A binder for this site on the YchJ-like middle NTF2-like domain-containing protein had to reconcile several kinds of chemistry. Aromatic and aliphatic side chains called for nonpolar cover, while nearby carboxylates and exposed backbone needed hydrogen-bond partners if they were to give up water.

Target sequence: MSAEACPCGLGLPYAECCGRAHQRFAATGELTAPTAEALMRSRFAAFARLGEADPNHDDGGAESAAMVAYLRATWAAEHRPSAADLTPTPAEPAARFTRLAVLSTQDGGPFQDRGVVEFVAVGEGEGGWFRLHETSRFRRDGGAWVYVDGEVR

Starting minibinder, 89 residues: RRRRFSPEEVKEILEEIIEELLDEGDEDARDFVVLPPSGARAYVFHAKDGRVTWSRVPGAAPLRSPDDYRVIADNPRVAERLEAALDAQ

Predicted complex (target, then binder):
Amino acid sequence: MSAEACPCGLGLPYAECCGRAHQRFAATGELTAPTAEALMRSRFAAFARLGEADPNHDDGGAESAAMVAYLRATWAAEHRPSAADLTPTPAEPAARFTRLAVLSTQDGGPFQDRGVVEFVAVGEGEGGWFRLHETSRFRRDGGAWVYVDGEVR
Amino acid sequence: RRRRFSPEEVKEILEEIIEELLDEGDEDARDFVVLPPSGARAYVFHAKDGRVTWSRVPGAAPLRSPDDYRVIADNPRVAERLEAALDAQ
Repeated sequence: MSAEACPCGLGLPYAECCGRAHQRFAATGELTAPTAEALMRSRFAAFARLGEADPNHDDGGAESAAMVAYLRATWAAEHRPSAADLTPTPAEPAARFTRLAVLSTQDGGPFQDRGVVEFVAVGEGEGGWFRLHETSRFRRDGGAWVYVDGEVR
Repeated sequence: RRRRFSPEEVKEILEEIIEELLDEGDEDARDFVVLPPSGARAYVFHAKDGRVTWSRVPGAAPLRSPDDYRVIADNPRVAERLEAALDAQ
């Protein structure tokens, strides 16, 4: 039971927003983001859901595993982290992302094969708020958008 | 090149840096935020009143290349000293 807002900030419930992309990938392996921005928002939502893991609310860790798989599948192979590196460890205090603002995009449209998205993500950790200001690069691999790399400022 | 550091090791280094900068008269060293980029295992460090805490940030730190690790901090002297300490290993 959750009508929770999607972390990506477009104002829709998660299930009607980035959750659709996550569910489609989990069910069929299909990656459906039509633009670099849509991919970036869906990846941010996956990171946000990983950061909100509740050890007392658990379907055997399946949601975390699904988010890790989505993140790995949407990562350019030459930079893809291991599942272990992405999987939360319960012993470490975790920060959580609370807000996303997309500042600009360059290319990344439905009929293009490269794109750039500039964004600010806001989070909260043990010691307070933090901001990640990143310019991220995307490309199509086999018809699907993937994250390549970026710069944090 | 650069070995991996645990967040507790980084915390200890930052606490030494705080002591050094305060002794030099840099009162801004009491409060800062550090984001050491390190692949998928990124941590954020906060100093408040000279005390350091940390949290694991969900997601990978961005890399410009596999060997390009740099420190992002809102206090440039802290950033410089942390980079030097991490490179010394």

All the structures and binding effects described here came from prediction, and none was measured. Each design was made from, and compared with, the best one so far, called the template.

Lysine in place of Thr53, together with methionine in place of Ser55, was predicted to destabilize the complex severely. In the binder's third strand, Thr53 had only grazed target Glu126 and Gly127, whereas Ser55 had rested against target Ala95 and Gly125 and hydrogen-bonded to the Glu126 backbone. The design could not be placed reliably on the target, and the effects of the paired replacements could not be separated.

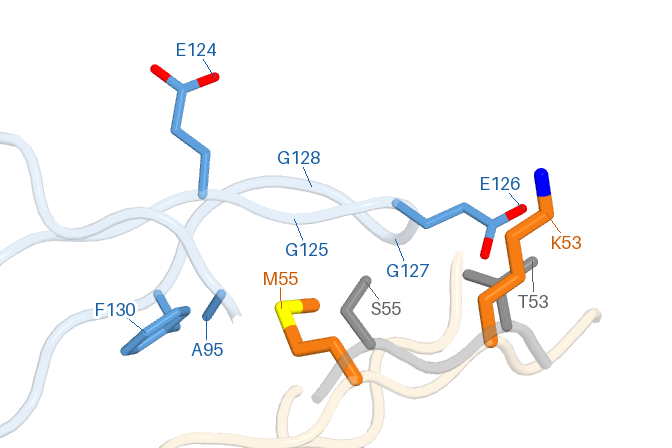
Lysine in place of Thr53 and methionine in place of Ser55, with old side chains gray, new ones orange, and target residues including Ala95, Glu126 and Gly127 blue. Each close-up shows one of several predicted models, with close polar atoms joined by dashes; only those that persist from model to model count as bonds in the text.

With phenylalanine in place of Arg56, the modelled interaction stayed about as strong, and the template was kept. This third-strand position lost its salt bridge to target Glu92 and its hydrogen bond to the target Asp85 backbone, but retained contact with target Pro88 and backbone pairing with target Pro93 and Ala95. That pairing, which needs no particular side chain, may have mattered more than the charge.

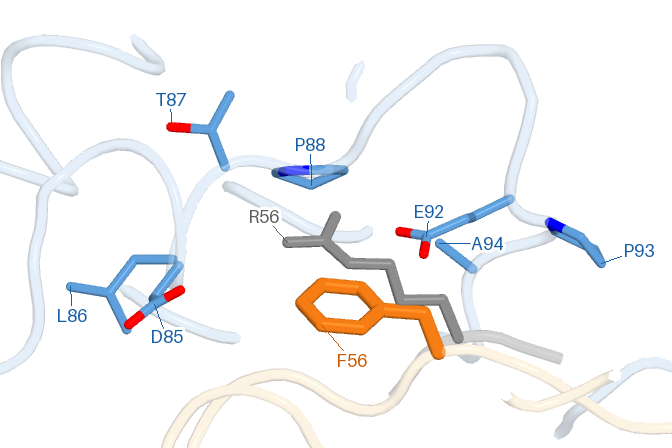
Phenylalanine in place of Arg56, with target Asp85, Pro88, Glu92 and Pro93.

Asparagine in place of Ser55 was predicted to diminish binding. The amide kept serine's partners, reached target Phe130 and added hydrogen bonds to the target backbone at Gly127 and Gly128. However, the binder shifted, its Leu35 leaving target Leu132 and its His46 no longer lying against those glycines. Accommodating the longer side chain may have cost more than the new bonds returned.

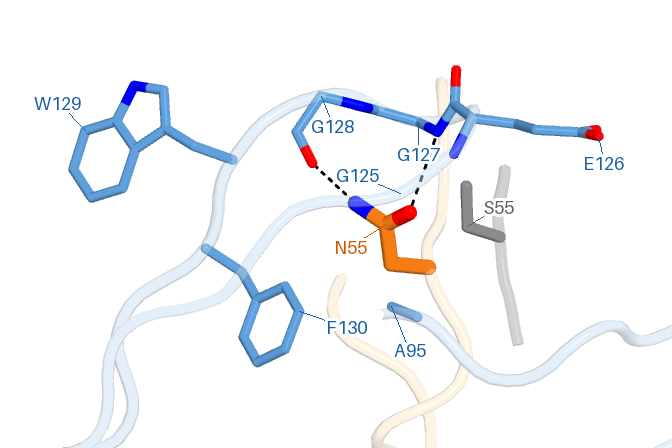
Asparagine in place of Ser55, with target Ala95 and Gly125 through Phe130.

Isoleucine in place of Ser55 was predicted to be highly damaging, and no dependable bound arrangement emerged. Isoleucine branches close to the backbone and has no hydroxyl, so it probably fitted poorly where serine had nestled between target Ala95 and the turn around Glu126.

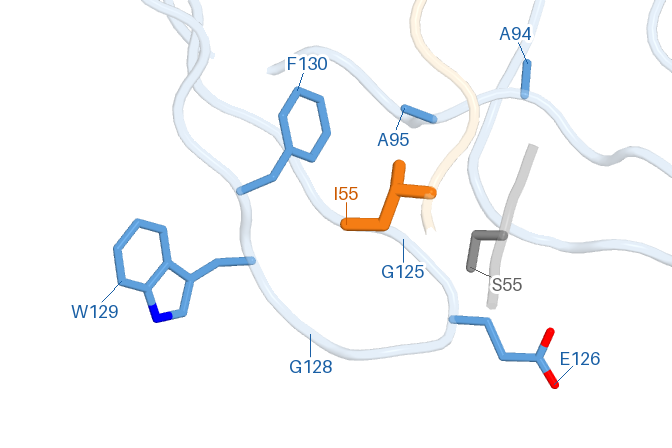
Isoleucine in place of Ser55, with target Ala95, Gly125 and Glu126.

The modelled interaction got much weaker with phenylalanine in place of both His46 and Ser55. His46, in the binder's second strand, had lain against target Gly127 and Gly128 and hydrogen-bonded to the target Trp129 backbone. Both replacements put nonpolar rings beside the same target turn, plausibly crowding it, but the binder's placement was too uncertain to show this or to single out either change.

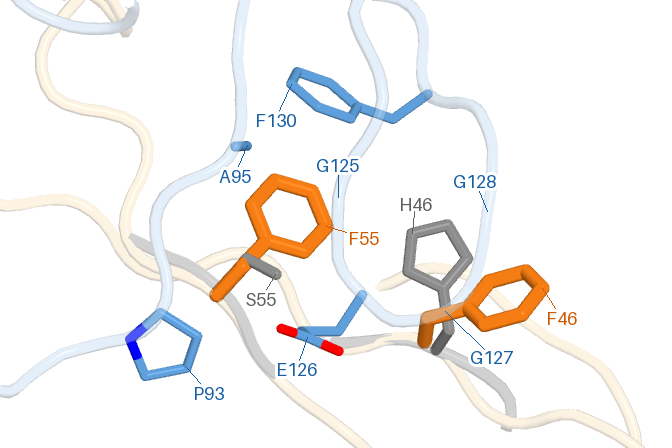
Phenylalanine in place of both His46 and Ser55, laid onto the template's pose beside target Ala95, Gly127, Gly128 and Phe130.

Threonine in place of Val57 was predicted to destabilize the complex. From the loop after the binder's third strand, valine had touched target Phe97 and Phe130, while threonine kept only Phe130. Since the side chains are nearly the same shape, the likely cause was the exchange of a methyl for a hydroxyl, which is costly to bury against aromatic rings.

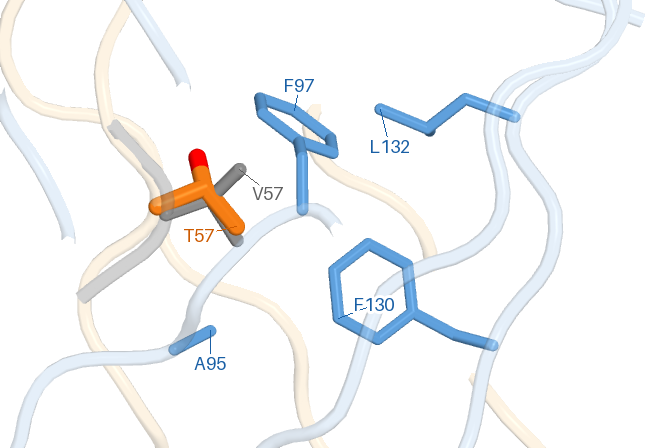
Threonine in place of Val57, with target Phe97, Phe130 and Leu132.

A design with arginine in place of Tyr43 and methionine in place of Val44 was predicted to diminish binding sharply. In the binder's second strand, Tyr43 had leaned on and hydrogen-bonded to target Glu92, and Val44 had met target Phe130. Arginine can pair with a carboxylate and methionine with a ring, yet no trustworthy pose resulted. Either replacement, or both, could have been responsible.

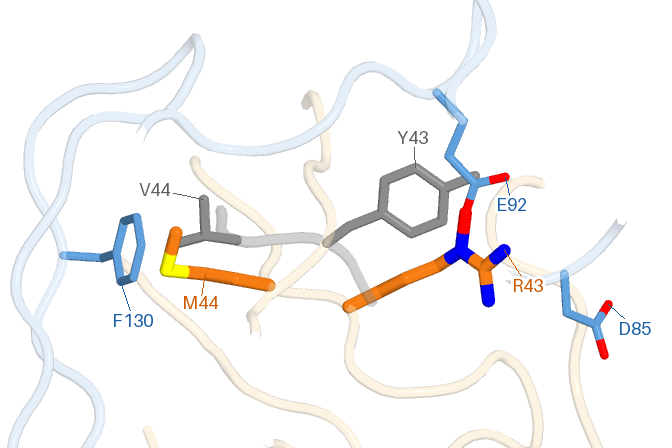
Arginine in place of Tyr43 and methionine in place of Val44, with target Asp85, Glu92 and Phe130.

Isoleucine in place of Val78 was predicted to be tolerated, without benefit, and was not retained. Neither residue, in the binder's second helix, made lasting contact with the target. Binder Arg56 sat less snugly against target Glu92, at no evident cost.

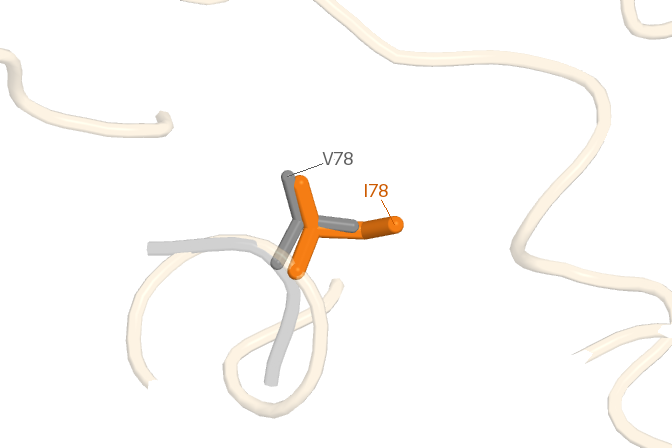
Isoleucine in place of Val78, with no target residue near enough to be drawn.

Glutamine in place of Ala60, combined with valine in place of Pro62, made the modelled interaction far weaker. In this binder loop, Ala60 had brushed target Phe47 and Trp75, and Pro62 had rested on target Glu134. Glutamine instead reached target Phe97 and Phe119, while valine met target Trp75 and hydrogen-bonded through its backbone to target Tyr147. The pose moved, and binder Lys48 lost its bond to the target Gly127 backbone. An amide among aromatic rings or the loss of proline's rigidity might explain the result.

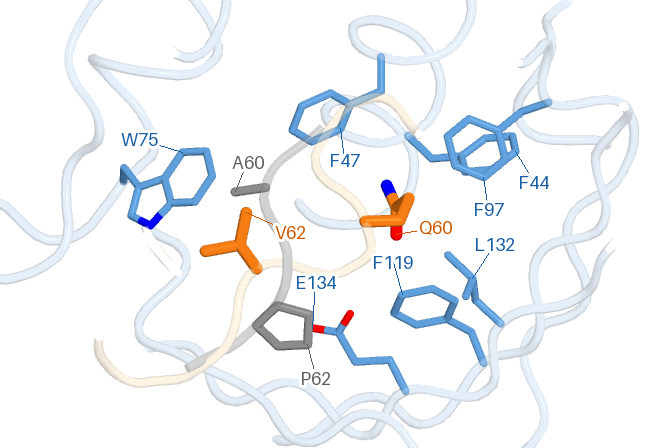
Glutamine in place of Ala60 and valine in place of Pro62, with target Trp75, Phe97, Phe119 and Glu134.

Tyrosine in place of Pro37, combined with arginine in place of Leu63, was predicted to boost binding, and this design became the template. Neither original residue had engaged the target steadily. Tyr37, in the binder's first strand, now skimmed target Leu132 and Val152, and the loop residue Arg63 just reached target His79, Asp149 and Gly150. Extra nonpolar cover or attraction to the aspartate may have helped, but neither replacement could be credited alone.

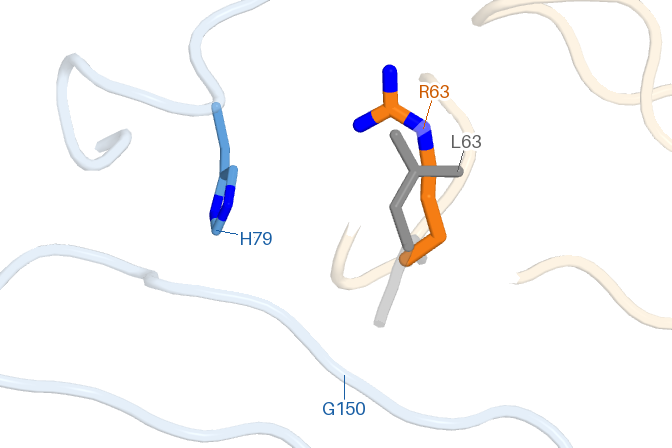
Arginine in place of Leu63, with target His79 and Gly150.

On this template, tyrosine in place of Ser55 was predicted to diminish binding greatly. It preserved serine's contacts with target Ala95 and the Glu126 backbone, spread over target Pro93, Gly125 and Glu126, and bonded to the target Gly127 backbone, while binder Ala40 parted from target Asp85. These contacts hardly explained so large a loss. Every replacement tried here was bigger than serine, however, which suggested limited room.

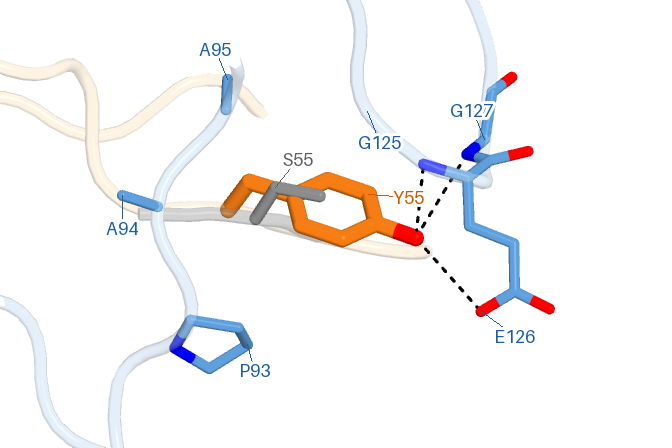
Tyrosine in place of Ser55, with target Pro93, Ala95, Glu126 and Gly127.

Phenylalanine in place of Pro36 was predicted to stabilize the complex and was carried forward. This first-strand position had no persistent target contact before or after, but the neighbouring binder Tyr37 now settled against target Val152. The benefit was probably indirect: proline restricts the backbone and lacks an amide hydrogen, so removing it may have let the strand position Tyr37 better.

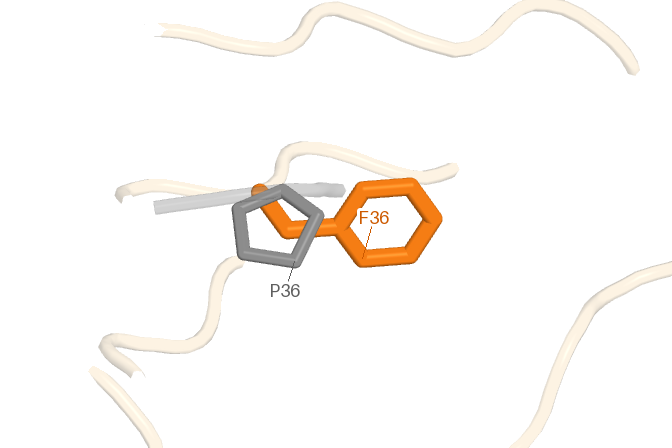
Phenylalanine in place of Pro36, with no target residue close enough to appear.

Valine in place of Gly59 left predicted binding essentially unchanged, so the template stood. Where the loop glycine had scarcely reached target Phe47, valine contacted target Phe97 and Leu132. Elsewhere, binder Arg4 gained a salt bridge to target Asp85, and binder Ala40 and Pro58 met target Pro81 and Gly51, respectively. Why these additions brought no advantage was unclear.

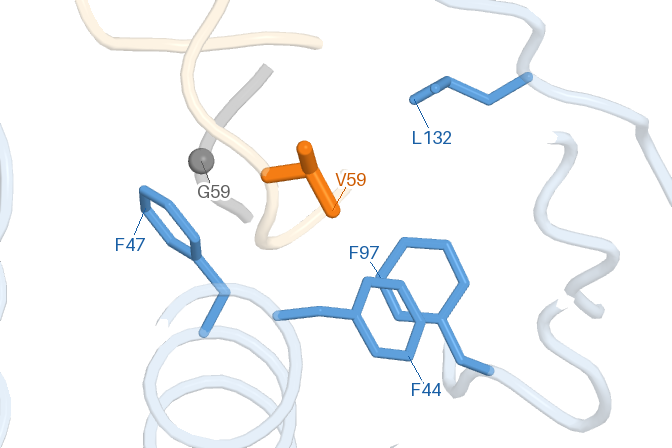
Valine in place of Gly59, with target Phe47, Phe97 and Leu132.

Tyrosine in place of Arg4 was predicted to be tolerated but no better, and was not adopted. Near the binder's amino terminus, a glancing contact with target Asp85 gave way to an equally faint one with target Glu92, consistent with a peripheral position.

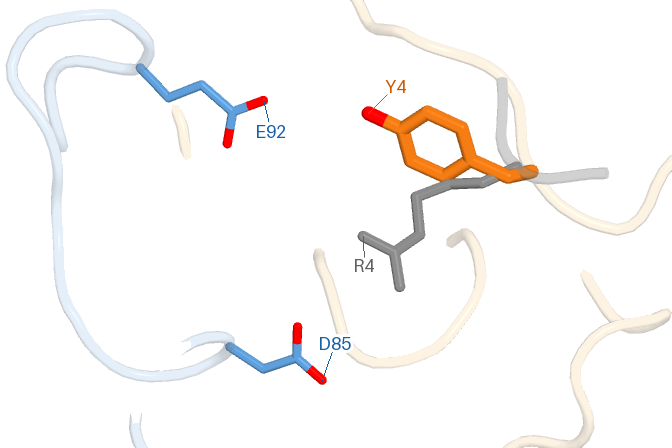
Tyrosine in place of Arg4, with target Asp85 and Glu92.

With asparagine in place of Ala60, the modelled interaction got stronger, and the replacement joined the template. Alanine had lacked a steady partner, whereas asparagine hydrogen-bonded to target Arg43 and Glu134 and lay against Glu134 and target Tyr147. An amide both accepts and donates hydrogen bonds, which probably suited these oppositely charged neighbours. Binder Leu35 and Pro62 also gained contact with target Leu132 and Glu134, respectively, and binder Pro58 traded target Phe97 for Ala94. The longer glutamine had reached aromatic residues instead, although its accompanying replacement clouded that comparison.

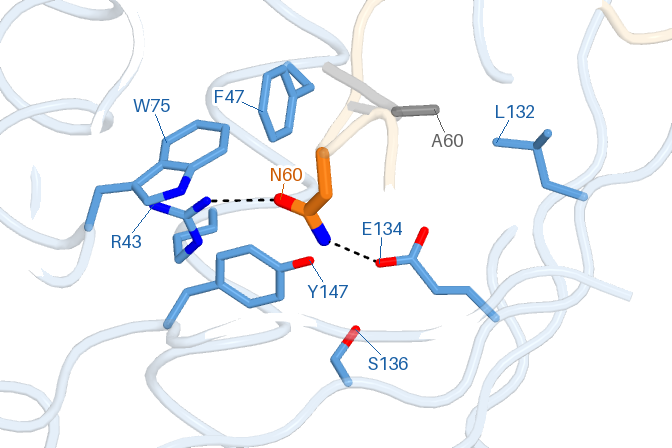
Asparagine in place of Ala60, with target Arg43, Glu134 and Tyr147.

Phenylalanine in place of Leu35 was predicted to be damaging. From the binder's first strand, the ring kept leucine's contact with target Leu132 and added target Phe130. Binder Ala40 and His46 gained contacts too, but binder Pro62 came away from target Glu134, Gly150 and Val152. The added bulk may have tightened one part of the interface at another's expense.

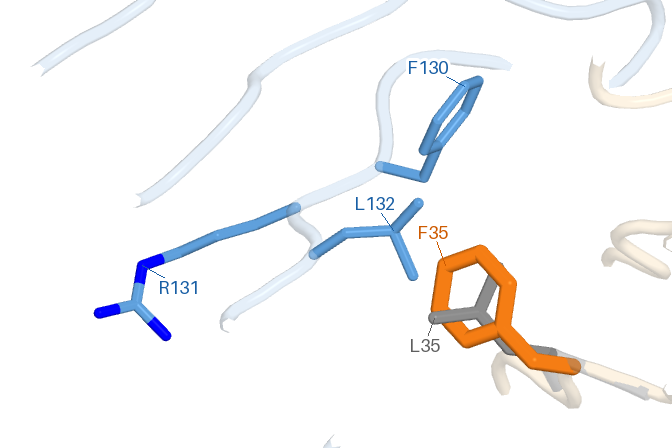
Phenylalanine in place of Leu35, with target Phe130, Arg131 and Leu132.

The best design overall carried phenylalanine in place of Pro36, tyrosine in place of Pro37, asparagine in place of Ala60 and arginine in place of Leu63. It was predicted to bind far better than the starting design, with a confidently modelled interface.

Final sequence: RRRRFSPEEVKEILEEIIEELLDEGDEDARDFVVLFYSGARAYVFHAKDGRVTWSRVPGNAPRRSPDDYRVIADNPRVAERLEAALDAQ

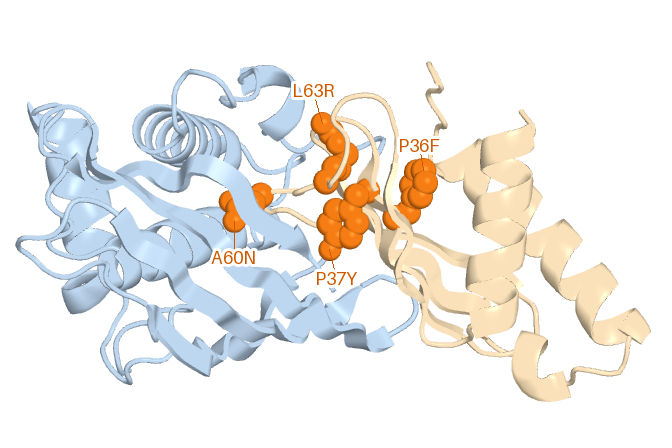
The whole final complex, with the target pale blue, the binder pale orange and side chains that differ from the start as orange spheres.

The predictions favored a binder that followed the target's exposed backbone closely. That meant a small serine at binder position 55 beside target Glu126, backbone pairing from position 56 to target Pro93 and Ala95, and hydrogen bonds from binder His46, Lys48 and Thr53 along target Gly127 to Trp129. Compact nonpolar side chains at binder Leu35, Val44 and Val57 covered target Phe97, Phe130 and Leu132, while binder Tyr37, Pro62 and Ile72 gathered around target Val152.

For the charged patches, the models favored a short amide at binder position 60 between target Arg43 and Glu134, and retained binder Tyr43 beside target Glu92, whereas the charge of binder Arg56 appeared dispensable. They preferred designs with aromatic residues over prolines at binder positions 36 and 37, the latter introduced only alongside Arg63. The changes to avoid, by these predictions, were anything bulkier at 55, a hydroxyl at 57, a phenyl ring at 35, and the paired replacements tried at 43 and 44 or at 60 and 62.